# Reshaping a minibinder for a DUF4145 protein

The target is a DUF4145 domain-containing protein from Pseudomonadota.

Target sequence: MTTGFSTNHDIFQRLKAIFLAAKEDYEGGYIFSIRSLVQAEIFDSELEQAGELLRAGYVGAAAVIAGVVLETALRDSCSQRSIDMGKLDKMNADMAKAGVYSILVQKQITAFADIRNNAAHGNYEKFNNDDIVSMISRIERILAEHLGN

Starting binder: EFYLIIPLRNLLGNGDDMIITITFSEDKDGKPIYTATAEIIDKDGKTSTMTLEADSDDDDKIIATITN

Co-folded model of the target and the binder:
Amino acid sequence: MTTGFSTNHDIFQRLKAIFLAAKEDYEGGYIFSIRSLVQAEIFDSELEQAGELLRAGYVGAAAVIAGVVLETALRDSCSQRSIDMGKLDKMNADMAKAGVYSILVQKQITAFADIRNNAAHGNYEKFNNDDIVSMISRIERILAEHLGN
Amino acid sequence: EFYLIIPLRNLLGNGDDMIITITFSEDKDGKPIYTATAEIIDKDGKTSTMTLEADSDDDDKIIATITN
Repeated sequence: MTTGFSTNHDIFQRLKAIFLAAKEDYEGGYIFSIRSLVQAEIFDSELEQAGELLRAGYVGAAAVIAGVVLETALRDSCSQRSIDMGKLDKMNADMAKAGVYSILVQKQITAFADIRNNAAHGNYEKFNNDDIVSMISRIERILAEHLGN
Repeated sequence: EFYLIIPLRNLLGNGDDMIITITFSEDKDGKPIYTATAEIIDKDGKTSTMTLEADSDDDDKIIATITN
């Protein structure tokens, strides 16, 4: 069952986080013209899009997007395994308990969730470009090795 | 005018698609204008739009408009 005020609140919070991170990155750094991206094959390239934003100096926006990609992949994986979907931390713990991945991977995902939360709340001093390079790369491997379809 | 399109498909976790457009522009006085638009498409093909506008120097003044 979708929709309702709480659903609009969740959409608002995600949109706001991405928006303010991109705005802060734009105001504080390198101005780079990014062409409009055509919609086709968008889902498979979202981490690539985060990488392109990162190379253009949009570190905060890249962090938020990478974190959202990870959460969505966890949510899809939980659904496929009949594990209750919910907040990221719970899905992450339940996936580890189910043996989908190790406690080490669980801790890595927790660390990425912290980076995303800091980026979404304007705590941009808590991470740097190299942190997000590593985050994107590690999320790609987690998706392929542990959540892979 | 400069804009960034971030297509986030099915990232809401409920089967809805979301396409985000962020626009960086200026008013006639050179004052920055920042907007973000999310187009949300539910499972039934119904669309809604959420637009955020930031006042130039006050991030606390974000106006959200929802259109079905």

Every structure and binding outcome here is a computed prediction, not a measurement.

## The first strand and the sheet beside it

The first variant, I5F/I6R/I20R/I22F, is predicted to weaken association relative to the template, meaning the best design so far. In the starting binder, I5 makes a backbone hydrogen bond to target Q49, while I6, I20 and I22 rest against target I65, L15, I18 and F19. Putting two arginines against such oily partners is probably costly, but the variant cannot be placed reliably and no single mutation can be blamed.

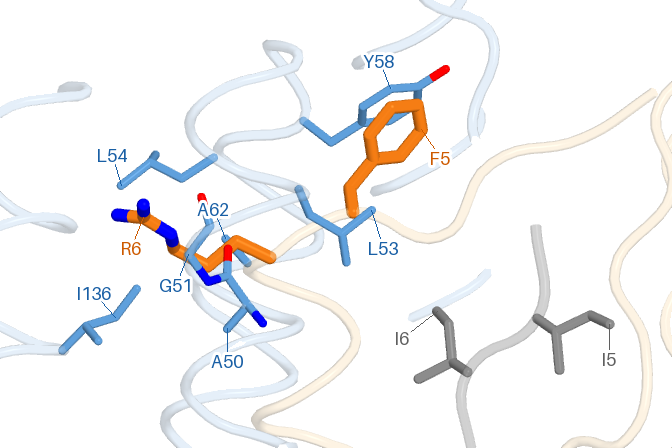
I5F and I6R laid onto the earlier pose near target L53, L54 and Y58, with old side chains gray, new ones orange and target residues blue. Here and below, any dashes link polar atoms that lie close in one sampled model; the description keeps to bonds found in a majority of the models.

The N14M/I20V/F24W/L52V variant's predicted grip is looser than before. In the template, binder I20 and L52 both cover target L15, and binder F24 meets target A22, Y26 and Y58. The valines may reach too little and the tryptophan may crowd its site, though the new pose is too uncertain to tell.

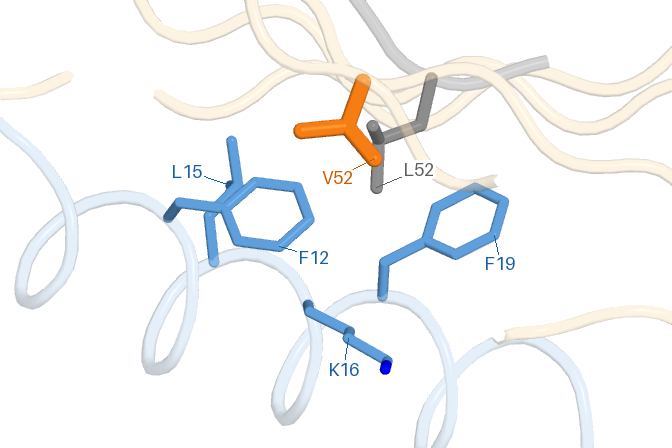
L52V beside target F12, L15, K16 and F19.

Think of N14S alone as a downgrade to predicted binding. This binder loop position has no stable partner in the template, and the variant has no dependable pose, so contacts do not explain the loss.

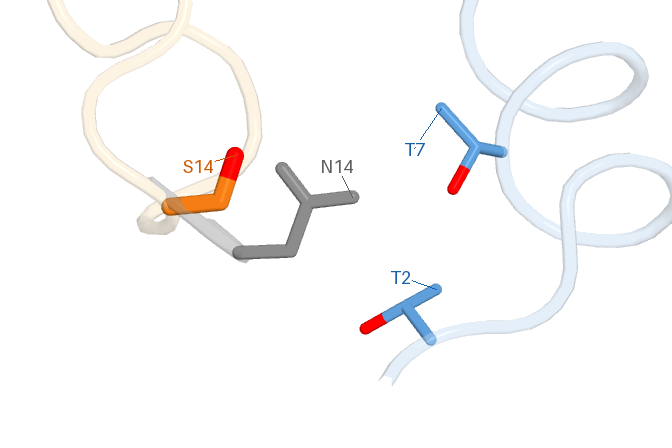
N14S with target T2 and T7.

Y3R/A38L/M50Q/L52I seems to disfavor complex formation in the model. Binder Y3 only grazes target S36, but binder A38, M50 and L52 converge on target L15, with the latter two also covering target F12. A polar glutamine and two reshaped side chains may suit that hydrophobic patch poorly, although the variant's placement is unresolved.

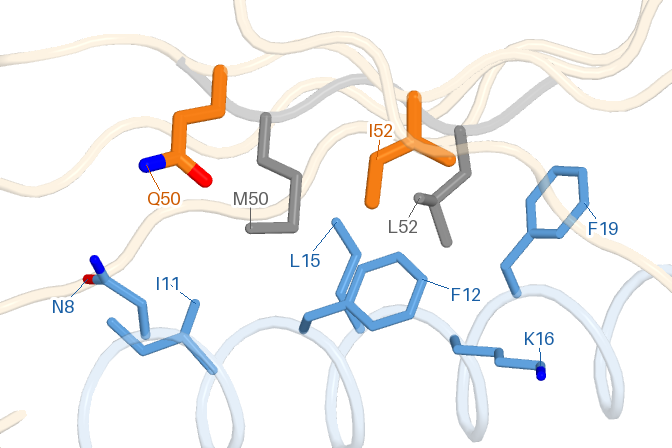
L52I and M50Q near target I11, F12, L15 and F19.

I5V leaves the predicted association essentially unaltered. Binder I5 bonds to target Q49 through the backbone, which valine could also do, but no trustworthy pose confirms this. The starting design remains the template.

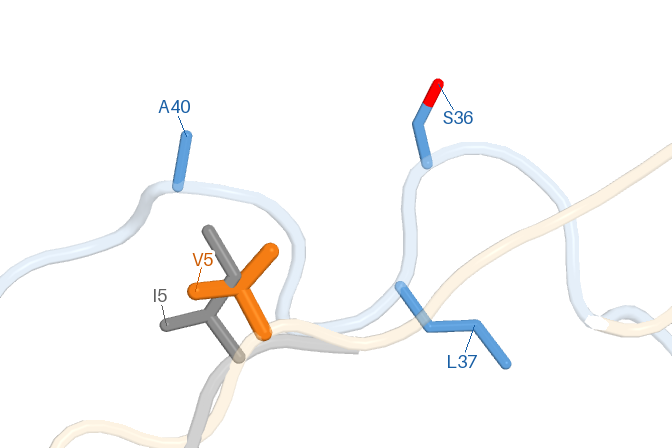
I5V with target S36, L37 and A40.

The P7R variant's modelled grip is tighter than before. The binder's proline leans on target I42, whereas the arginine makes a backbone hydrogen bond to target Q49. Proline lacks an amide hydrogen and restricts a strand's shape, so removing it may matter more than adding charge. Binder R9 and L12 also gain packing against target E46 and D10, respectively, while binder L11 loses its packing on target T72. P7R is carried forward.

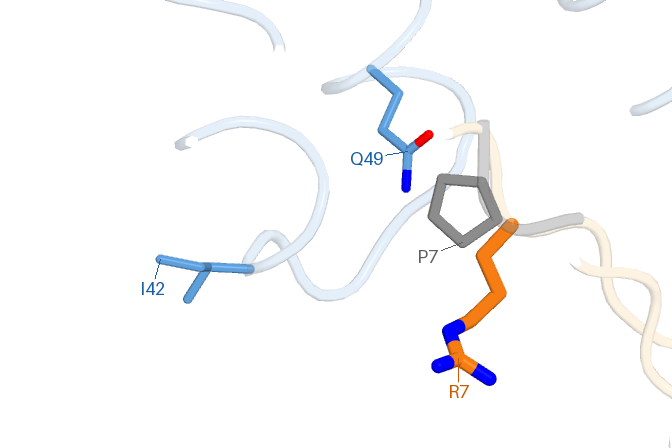
P7R with target I42 and Q49.

Think of I22F, on the second strand, as a predicted downgrade to binding. In this template the isoleucine touches target F19, and the phenylalanine reaches target I18 as well. However, binder A36 loses contact with target L15, and binder D59 settles against target L20. The ring may nudge the sheet out of place, but the contacts give no clear cause.

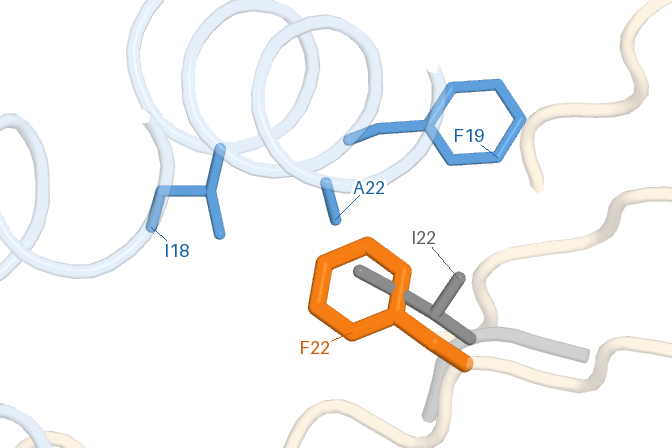
I22F beside target I18, F19 and A22.

I5T seems to leave modelled complex formation unaffected. Binder I5 now lies against target E41, while threonine only brushes target V38, Q39 and Q49, suggesting that the lost packing is worth little. The template keeps isoleucine.

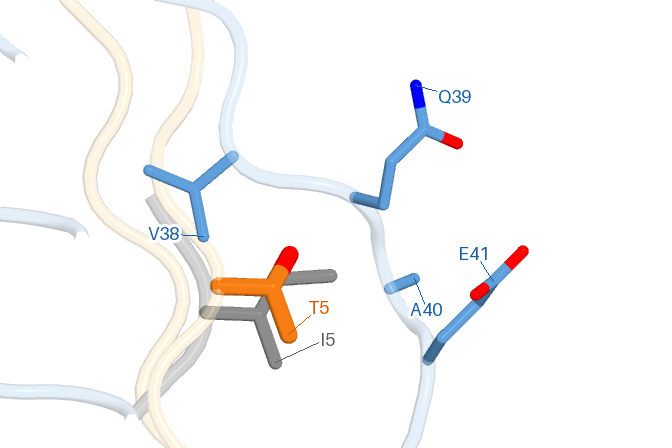
I5T with target V38, Q39, A40 and E41.

Y3E does not alter the computed association and is not kept. Tyrosine skims target L37, and glutamate skims target S36 and L37 without finding a charged partner. Further along, binder L11 gains contacts while binder R9, L12 and A36 lose some, perhaps an even trade.

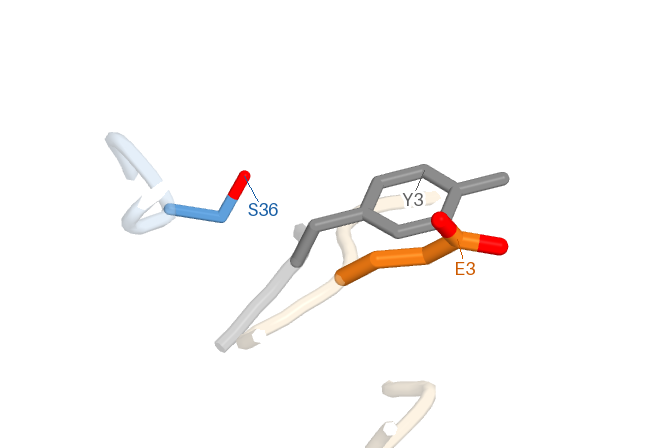
Y3E beside target S36.

## The loops and the polar end of the helix

The N14D/D16N variant's predicted grip is no tighter or looser than before, and the template stands. Both binder loop residues only graze target F5 and S6. Afterward, binder D14 has no lasting partner and binder N16 just reaches target T7, so moving the charge along this fringe probably matters little.

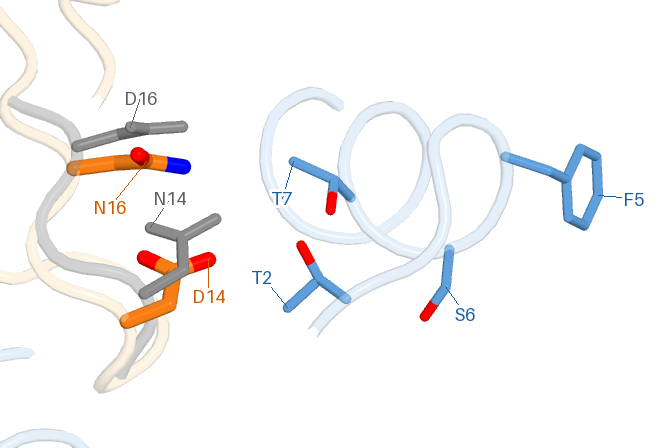
N14D and D16N near target F5, S6 and T7.

Think of Y34F as a large downgrade to predicted binding. On the binder's third strand, Y34 nestles against target F19, K23, Y26 and E27 and hydrogen-bonds to that glutamate. Phenylalanine lacks only the hydroxyl, yet the complex no longer has a reliable pose. The hydrogen bond likely helps anchor the sheet on the helix, and tyrosine stays.

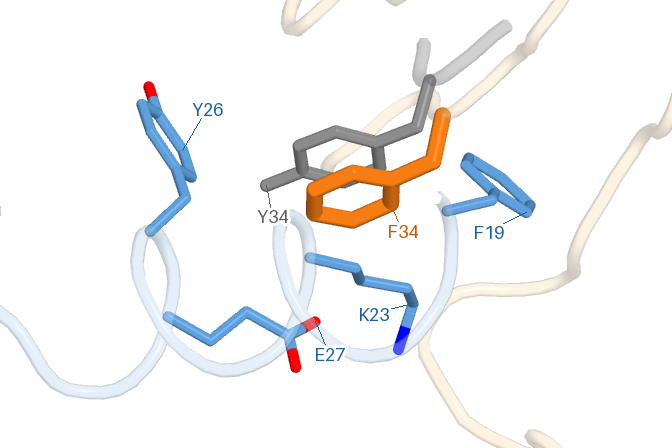
Y34F with target F19, K23, Y26 and E27.

D59N/I66F seems to favor complex formation in the prediction. Binder loop residue D59 forms a salt bridge with target K23 but sits near the like charges of target E24 and E27. Neutral asparagine hydrogen-bonds to the same lysine, plausibly without the repulsion. On the binder's fifth strand, I66 touches target N8, while F66 finds no consistent contact. Charge relief is an appealing explanation, but neither mutation is tested alone. Both enter the template.

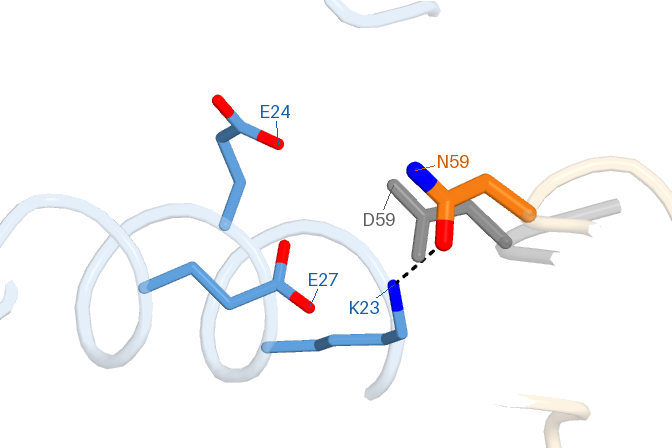
D59N near target K23, E24 and E27.

## The strand edge and its surroundings

L4A strengthens the predicted association and is carried forward. The binder's leucine lies against target L53 and Y58, but with alanine the pose shifts and this position meets target Y26. Binder Y3 and I5 now pair backbone to backbone with target S36, and binder I5 rests on target L37.

In exchange, binder I6 leaves target I65, and binder R7 and R9 lose their backbone bonds to target Q49 and E46. The smaller side chain apparently lets the binder's first strand line up with the target's strand, forming a shared sheet.

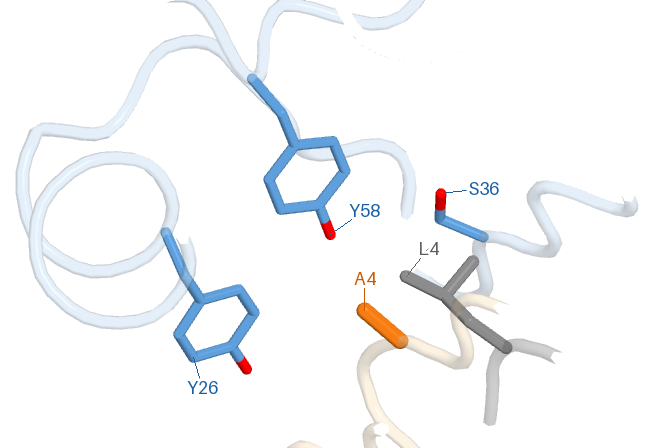
L4A with the old binder laid onto the new pose, near target Y26, S36 and Y58.

The Y3E/N10L/L11D/A54I variant's computed grip is tighter than before. Binder E3 keeps the backbone pairing with target S36, extends it to target I34 and forms a salt bridge with target R35. Binder L10 presses against target E46, which asparagine only grazes. Binder D11 trades leucine's packing on target E46 and I65 for a backbone hydrogen bond to that glutamate, and binder I54 keeps alanine's partners, target F19 and K23.

Losses include the salt bridge from binder R9 to target D44 and the bond from binder N59 to target K23. Y3E, neutral in the earlier pose, may benefit from the new alignment, but the credit cannot be divided. All four mutations join the template.

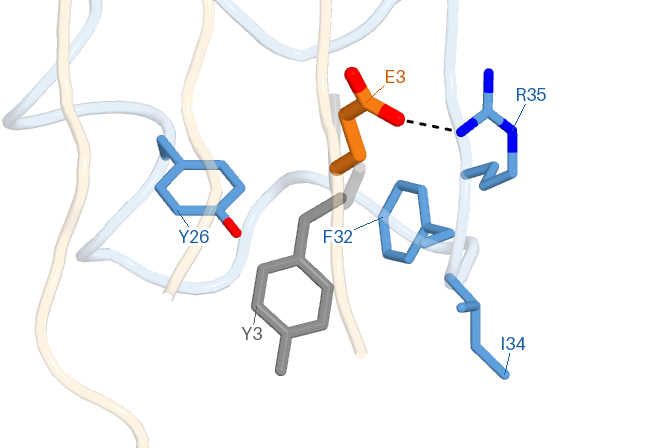
Y3E with target Y26, F32, I34 and R35.

Think of I5T, on this new template, as neutral for predicted binding. Both residues pair with the backbone of target S36 and V38 and lean on target L37. Like valine, threonine shares isoleucine's strand-friendly beta branching, which may be all this position needs. Isoleucine is retained.

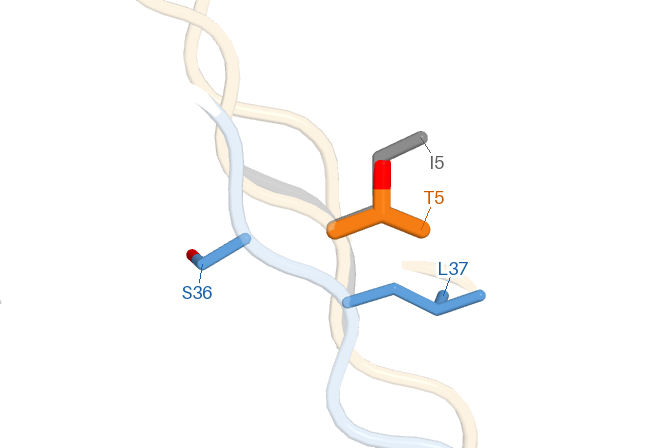
I5T beside target S36 and L37.

D57N seems to leave predicted complex formation unaffected and is not adopted. Neither side chain at this binder loop position holds a contact with the target, so removing the charge presumably has nothing to relieve.

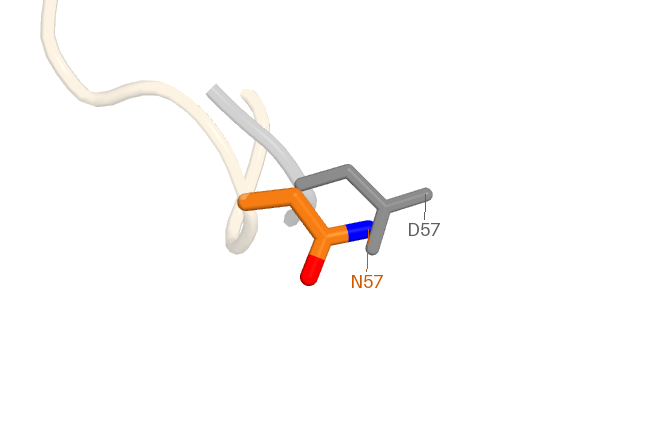
D57N, with no target residue close enough to draw.

F24V weakens the modelled association relative to the template. The phenylalanine on the binder's second strand spans target F19, A22, K23 and Y26, of which valine reaches only Y26. New contacts appear elsewhere, but binder E3 and I5 lose their backbone bonds to target S36. The ring therefore seems both to cover the helix and to support the neighboring strand pairing, and it stays.

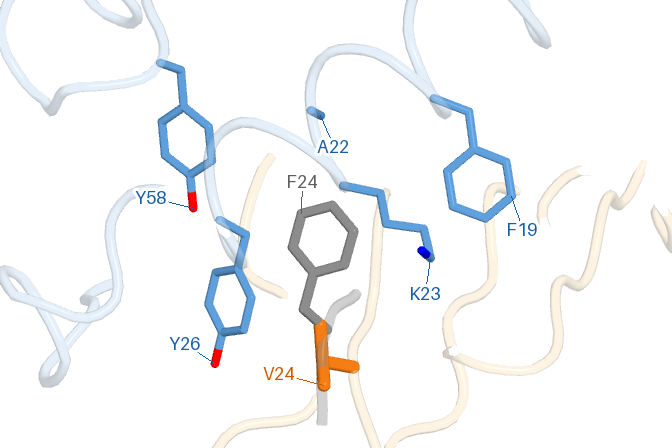
F24V with target F19, A22, K23, Y26 and Y58.

## The whole interface

The best design carries Y3E/L4A/P7R/N10L/L11D/A54I/D59N/I66F. It is predicted to bind far better than the start, with a confidently modelled interface.

Final sequence: EFEAIIRLRLDLGNGDDMIITITFSEDKDGKPIYTATAEIIDKDGKTSTMTLEIDSDDNDKIIATFTN

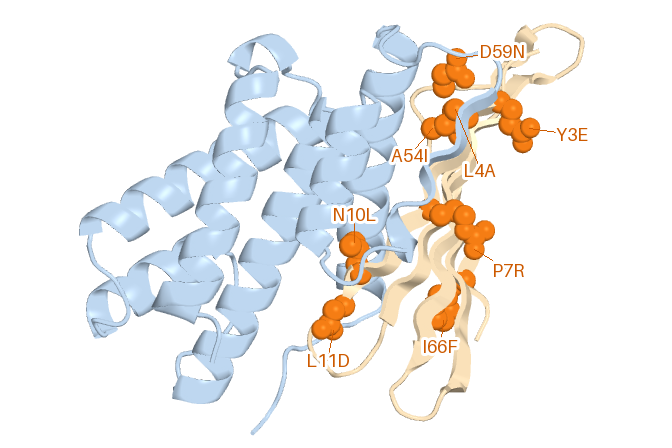
The final complex, with the target pale blue, the binder pale orange and side chains that differ from the start as orange spheres.

The predictions favor a binder whose first strand pairs with the target backbone from I34 to E41, through binder positions 3, 5 and 7. They prefer a small alanine at position 4 and arginine over proline at 7, while position 5 tolerates the beta-branched residues tried. Glutamate at 3, facing target R35, and neutral asparagine at 59 make chemical sense, though each comes with a gain only in combination with other mutations.

They also favor a hydrophobic sheet over target I11, F12, L15 and F19, supplied by binder I20, I22, A36, A38, M50 and L52. Further along that helix, binder position 24 does better with phenylalanine than valine, and position 34 calls for tyrosine, with its hydrogen bond to target E27. The clearest things to avoid are removing that hydroxyl, shrinking binder F24, enlarging binder I22 to phenylalanine and, for unexplained reasons, putting serine at binder position 14. Charged or polar side chains on the hydrophobic patch also look unfavorable, though that evidence comes only from variants with several mutations.